Client: The target is the bacterial protein GrpE: MPKNMPDNENETKASPEKPTELLEHPSYEELLQKLDEAEQKANQYWERILRMQAENDNILRRAERDVANAHKYALEKFVTELLPIVDSLELCVTSVAPELQSASASVIEGVNLTLKMFYTAMDKFGIKQVNPVSEPFDPEHQQAISMQYDPSVSAGTVLSVLQKGYTLNNRLLRPALVIVSKAEK

The starting minibinder is: SGFTIRDLLDILRMVRALRILGKHGLELDREEVINIYKRMFPGRSEAESRRNADEALRRYRASQ

Computed backbone of the complex, before any changes:
Amino acid sequence: MPKNMPDNENETKASPEKPTELLEHPSYEELLQKLDEAEQKANQYWERILRMQAENDNILRRAERDVANAHKYALEKFVTELLPIVDSLELCVTSVAPELQSASASVIEGVNLTLKMFYTAMDKFGIKQVNPVSEPFDPEHQQAISMQYDPSVSAGTVLSVLQKGYTLNNRLLRPALVIVSKAEK
Amino acid sequence: SGFTIRDLLDILRMVRALRILGKHGLELDREEVINIYKRMFPGRSEAESRRNADEALRRYRASQ
């Protein structure tokens, strides 16, 4: 580590013959120059502080966004694996033969209540169902499997949903698969 | 046979999809059924999709 800085000013000056006085008296011009240099350094430090604050703010904003995104989408893969389970439960209650519905009414009711609880839980986590029966076709959230002529509705209307879609917040987990009306046979 | 639980559930869901398509008067050939199966249940090999779609089609026809 440096013990002392070299001080050429001290060594380059000829020894004054008169007492220099115990105090050095820089000229007025020298004091103005030192003041200007100090002001320039202070301004440079101030600019560094402002730049560092802006950089810190940018870092903090990015970190906050990254954390929010991680929380928002942390369960995406897990939820995607649950969707077939929900589909299968829905299949169970919709596939009961009519002659068995009365005998199975308590089980059907229990499964439907369970599904309702599951949909409510999904909604709390920002998972929304896409089930657009009788709505206009929306290619951002839906895929048309087939187009069928149906004169009772305007063209481009969803006639049936073969598979429900789901979103997690603003991200599509899977599209709804739909049958869409067309204008001509 | 050789179907996993997941395969069997997907097959049953495909049978339901075929019933819905049939209500709209749509008759699908085997390759169309396979293509719909692959869109509904991605992430399977071609061979798995064909086998499962064939079983769904067989069950659908048996239930008509």

Consultant: Every structure and binding effect here is a prediction, not a measurement.

Client: The first design swaps H24→F in the binder's first helix. The histidine touches GrpE's L159 and I179 and hydrogen-bonds to its S160. What happens?

Consultant: The swap is predicted to be neutral, so the start remains the current lead. Phenylalanine keeps both nonpolar contacts and adds GrpE's Q148, perhaps offsetting the lost hydrogen bond.

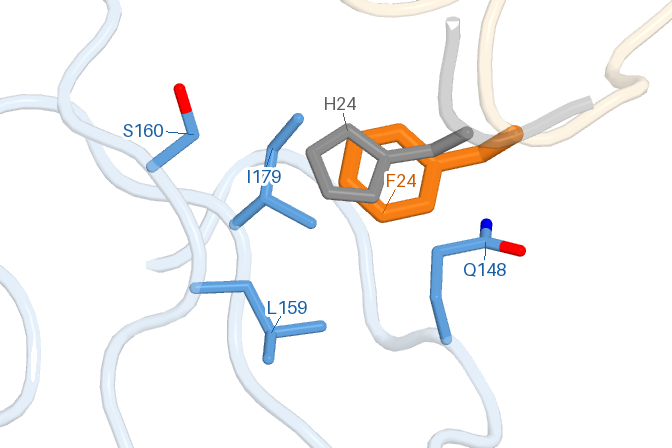
H24→F is shown with the old side chain gray, the new one orange, and target residues Q148, L159, S160 and I179 blue. In every panel, a dashed line is a polar contact in that particular model; the discussion ignores those that don't recur across predictions.

Client: What about H24→W/I36→L? I36, in the second helix, rests against GrpE's I145.

Consultant: This pair is also predicted to be neutral and is not kept. Tryptophan still meets target L159 and I179, without the S160 bond, and leucine meets I145. Similar nonpolar coverage may suffice.

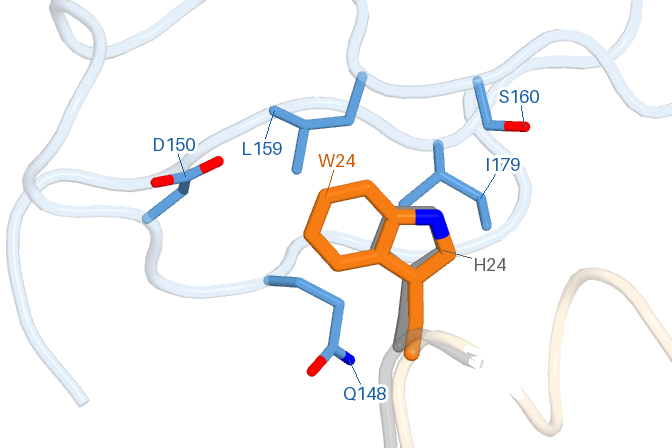
H24→W is shown with target L159, S160 and I179.

Client: And R16→Q, where the first-helix arginine lies against GrpE's L91?

Consultant: It is predicted to be beneficial and becomes the current lead. Glutamine keeps that contact, while the hydrogen bond to target Q163 passes from binder R13 to the backbone of binder M40. Removing a positive charge from this arginine-rich helix may help.

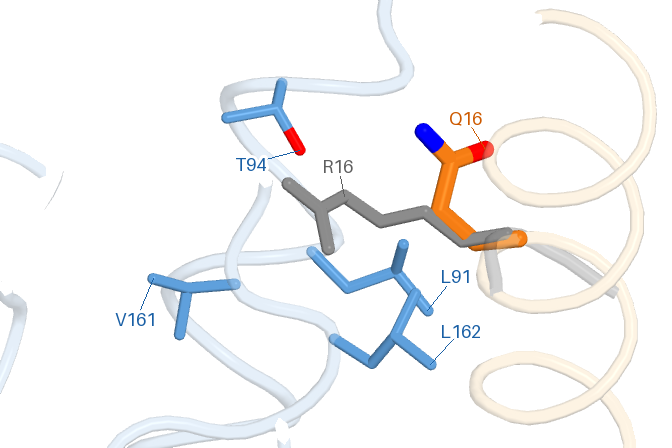
R16→Q is shown with target L91 and T94.

Client: Next is E32→F/R39→K, in the second helix. E32 has no stable partner, while R39 touches GrpE's I145 and hydrogen-bonds to its Q143 and A144 backbone.

Consultant: Together they are predicted to be beneficial, and both carry forward. F32 finds no lasting contact, and lysine keeps I145 but loses both bonds. The contacts don't explain the gain, and neither swap can be credited alone.

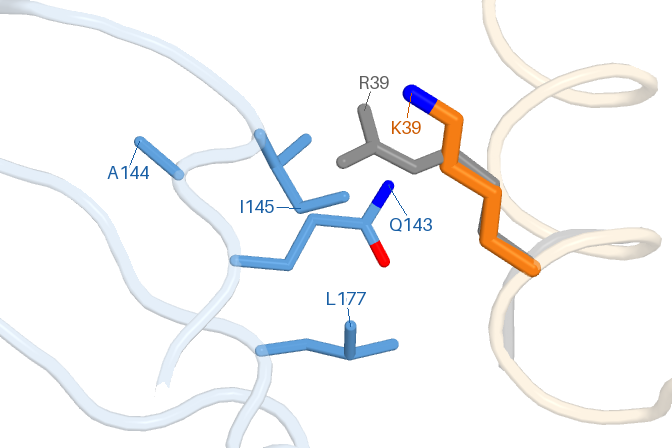
R39→K is shown with target Q143, A144 and I145.

Client: How does L21→F/K39→A fare? L21, in the first helix, nestles against GrpE's L162 and I179, and K39 against its I145.

Consultant: The design is predicted to be strongly deleterious. Both positions keep their partners and F21 adds target S146, but binder H24 loses I179 and M40 loses its backbone bond. The bulkier ring may displace its neighbours, though alanine could contribute.

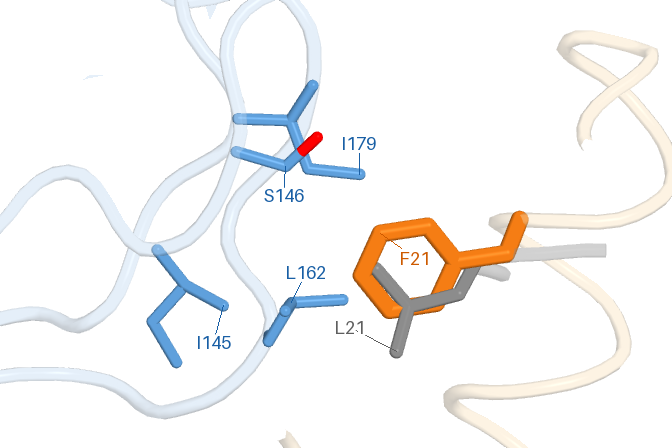
L21→F is shown with target S146, L162 and I179.

Client: What of L12→A? This first-helix leucine only grazes GrpE's L91.

Consultant: Predicted to be beneficial, it joins the current lead. Alanine grazes L91 too, so the contacts offer no clear reason; a large side chain may simply be unnecessary here.

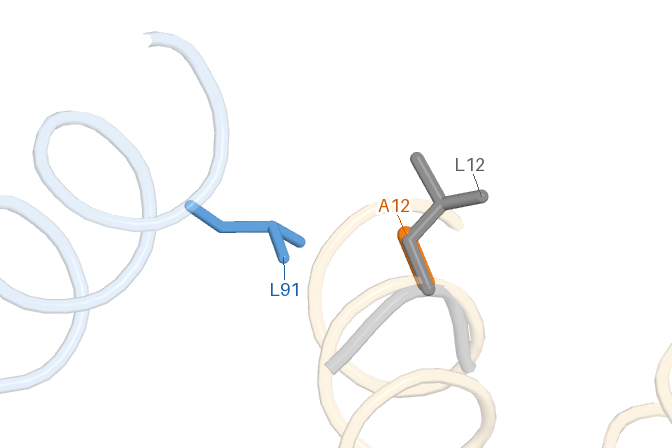
L12→A is shown with target L91.

Client: And I20→Q, where the first helix leans on GrpE's L162?

Consultant: That is predicted to be deleterious, so isoleucine stays. Glutamine keeps L162 and hydrogen-bonds to the backbone of target V161, but that probably cannot repay the cost of putting a polar amide on a hydrophobic patch.

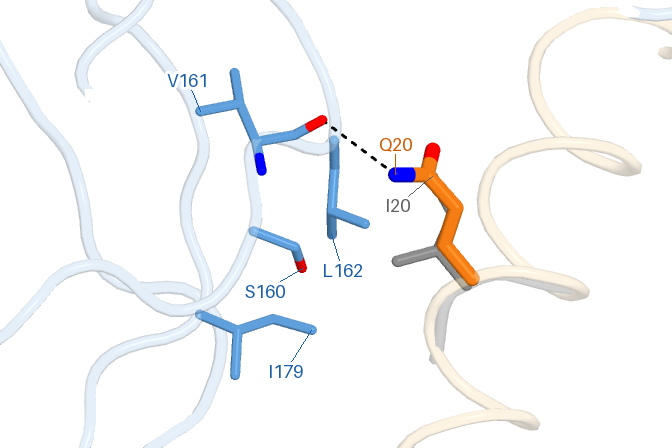
I20→Q is shown with target V161 and L162.

Client: Consider L9→T/A12→Y. In the first helix, L9 brushes GrpE's S88 and A12 its L91.

Consultant: The pair is predicted to be deleterious. Threonine still brushes S88 and tyrosine presses more fully on L91, while the bond to target Q163 returns from binder M40 to R13. Added bulk may shift the binder, but the swaps can't be separated.

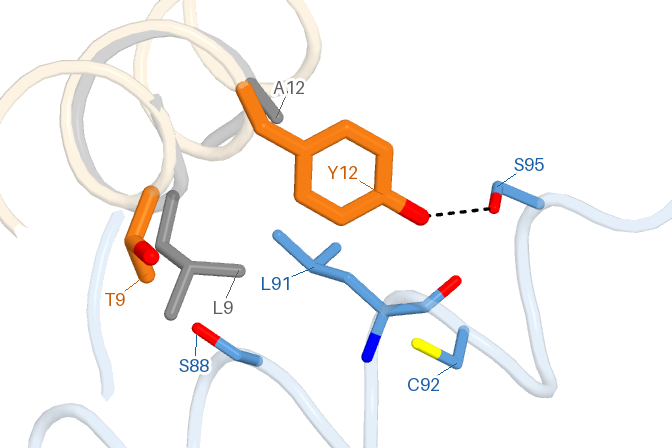
L9→T/A12→Y is shown with target S88, L91, C92 and S95.

Client: What about Q16→E/L26→V? Q16 touches GrpE's L91, and L26, in the binder's loop, touches its Q148.

Consultant: This design is predicted to be beneficial and becomes the current lead. Both contacts persist. Glutamate may balance the binder's nearby arginines, or valine may suit the loop better.

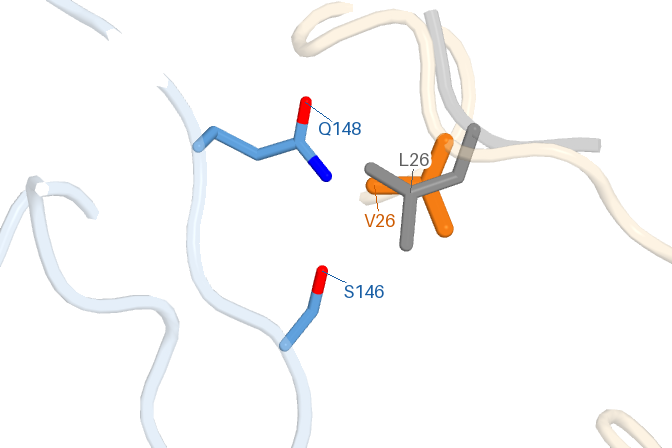
L26→V is shown with target S146 and Q148.

Client: Then E16→R/V26→M, at those same contacts with GrpE's L91 and Q148?

Consultant: The combination is predicted to be strongly deleterious. Arginine keeps L91, methionine adds target S146, and the Q163 bond again moves from binder M40 to R13. A penalty for positive charge would agree with R16→Q, though methionine may share the blame.

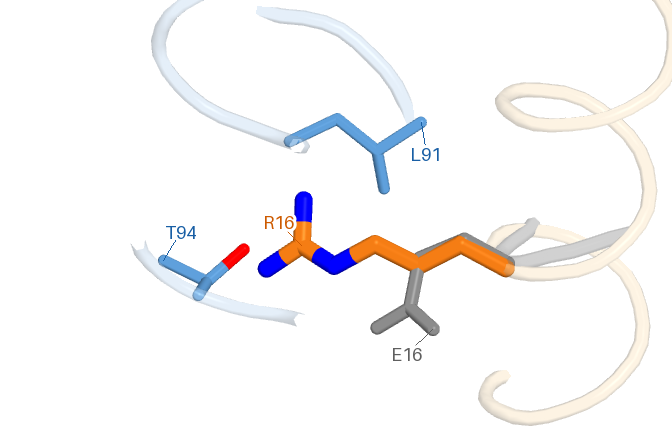
E16→R is shown with target L91 and T94.

Client: How about L21→R, replacing the leucine against GrpE's L162 and I179?

Consultant: It too is predicted to be strongly deleterious. Arginine keeps I179 but trades L162 for target Q148, and binder V26, K39 and M40 lose contacts. A long, charged side chain probably fits poorly on this nonpolar surface.

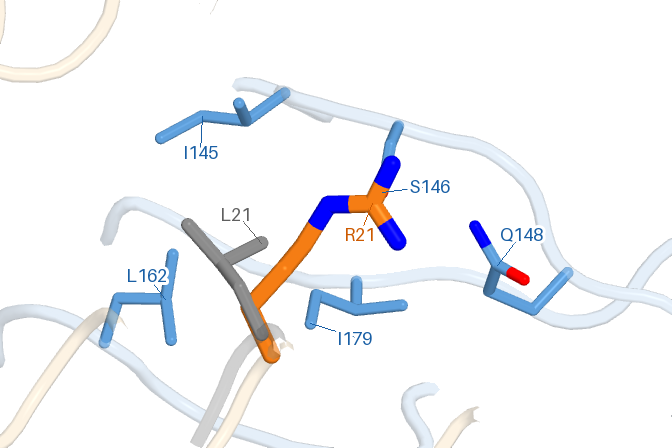
L21→R is shown with target Q148, L162 and I179.

Client: And M40→N? This second-helix methionine lies against GrpE's Q163 and L177, with its backbone bonded to Q163.

Consultant: The swap is predicted to be strongly deleterious. The binder adopts a different pose, with asparagine hydrogen-bonding to target W46 and Q53. That suggests methionine helps anchor the original arrangement.

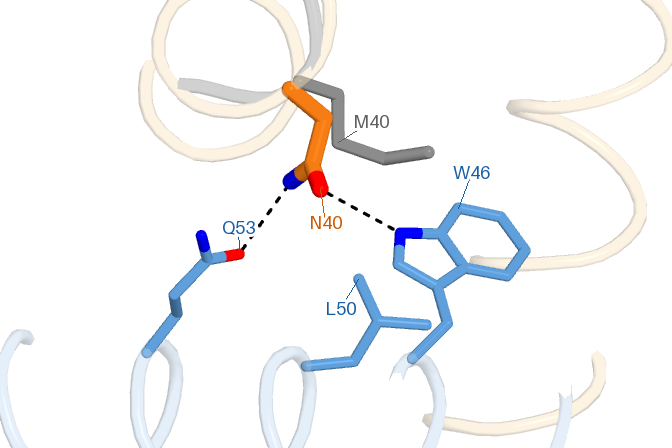
M40→N is shown with target W46, L50 and Q53, the old binder overlaid on the new pose.

Client: What does K39→M do? In the current lead, the lysine touches GrpE's Q143.

Consultant: Its effect is predicted to be neutral, so lysine stays. Methionine reaches target Q143, I145 and L177, but binder M40 no longer rests against Q163. The gains and losses may cancel.

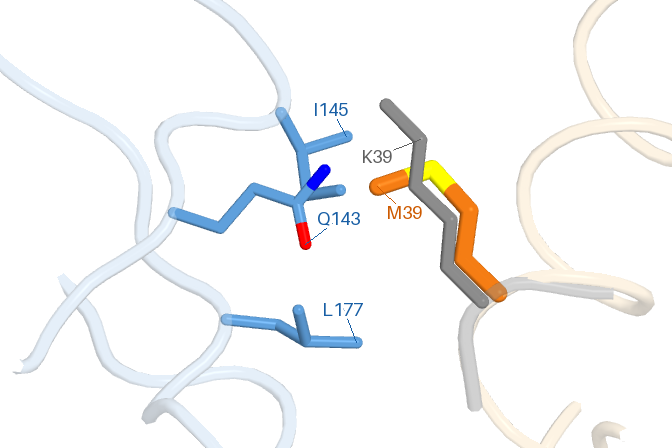
K39→M is shown with target Q143, I145 and L177.

Client: Next is A12→E/H24→M. A12 skims GrpE's L91, while H24 touches its L159, S160 and I179 and hydrogen-bonds to S160.

Consultant: These swaps are predicted to be deleterious together. Glutamate still skims L91, and methionine keeps L159 and I179 but loses S160. Aromatic replacements gave up that bond without penalty, so the missing ring or the new charge is a likelier cause.

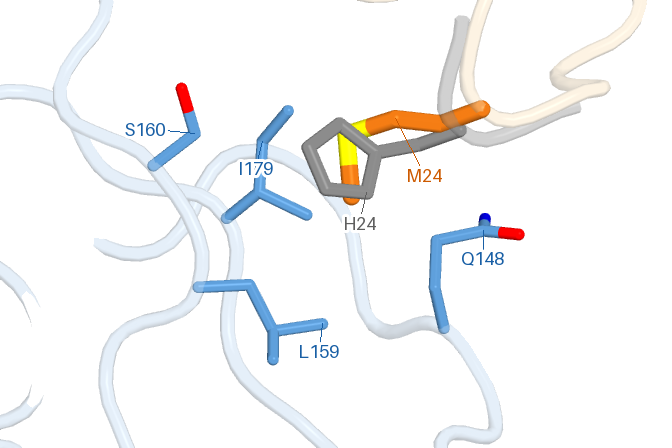
H24→M is shown with target L159, S160 and I179.

Client: What about F32→A/M40→V? F32 now lightly touches GrpE's I145, and M40 holds its Q163 and L177.

Consultant: The design is predicted to be deleterious. Alanine has no stable contact, valine keeps only L177, and binder K39 loses target Q143. Valine may be too short to replace methionine, although losing the ring could also matter.

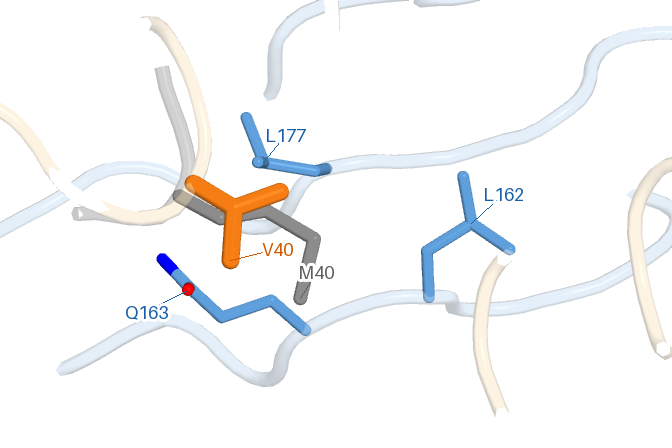
M40→V is shown with target L162, Q163 and L177.

Client: And R13→N/F32→L? F32 skims GrpE's I145. R13, in the first helix, touches target D87, S88 and L91, forming a salt bridge with D87 while near the like-charged R174.

Consultant: The pair is predicted to be neutral, leaving the current lead unchanged. Asparagine touches D87 and hydrogen-bonds to S88, while leucine has no lasting partner. The new bond and reduced repulsion may compensate for the salt bridge.

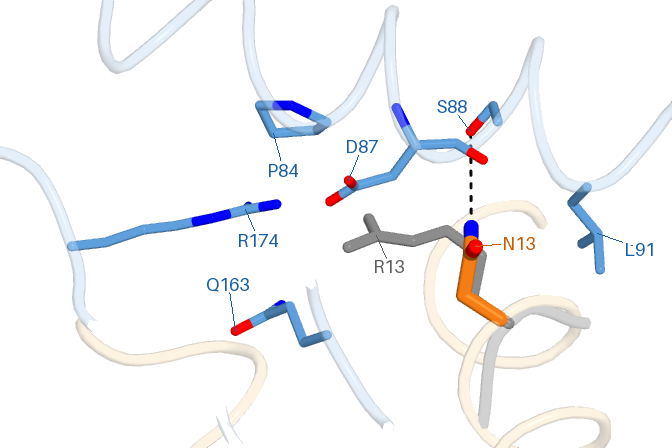
R13→N is shown with target D87, S88 and R174.

Client: What if R13→Q alone replaces that salt-bridging arginine?

Consultant: Again the swap is predicted to be neutral, and arginine stays. Glutamine touches GrpE's D87 and L91 and bonds to the D87 backbone, suggesting an uncharged polar group serves about as well.

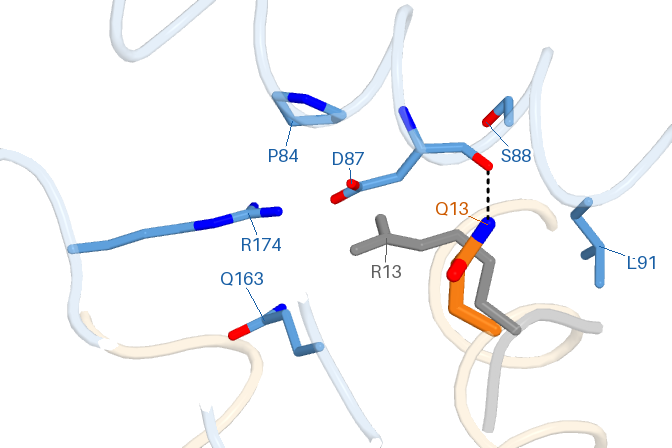
R13→Q is shown with target D87, L91 and R174.

Client: Which design ranks best overall?

Consultant: The one carrying L12→A/R16→E/L26→V/E32→F/R39→K. Relative to the start, this set is predicted to be strongly beneficial, with a confidently modelled interface. Its sequence is: SGFTIRDLLDIARMVEALRILGKHGVELDREFVINIYKKMFPGRSEAESRRNADEALRRYRASQ

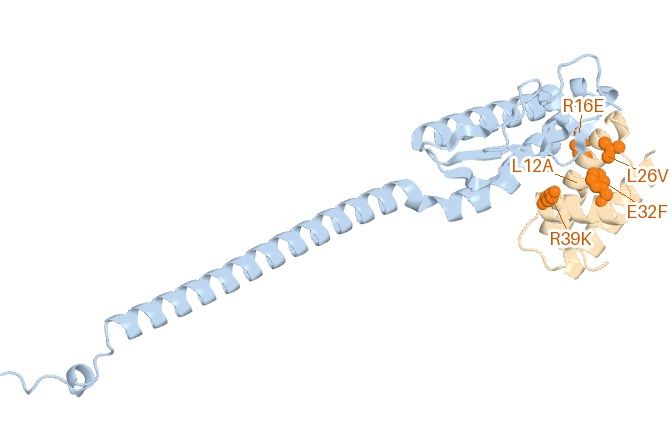
The final complex is shown with GrpE pale blue, the binder pale orange, and side chains differing from the start as orange spheres.

Client: So what does GrpE want from a binder?

Consultant: The predictions favor hydrophobic side chains against its strands: binder I20 and L21 on target L162, L21 also on I179, and M40 across Q163 and L177. They disfavor polar or charged replacements there, especially at 21 and 40. Designs with a bulkier residue at 21 or a shorter one at 40 also fall behind, though each includes another swap.

Around that core, they favor a ring at binder position 24 and accept isoleucine or leucine at 36, lysine or methionine at 39, and arginine or an amide at 13, facing target D87. They prefer a small residue at 12 and glutamine or glutamate over arginine at 16, with glutamate's gain seen only alongside valine at 26. An extra contact or hydrogen bond does not by itself improve predicted binding.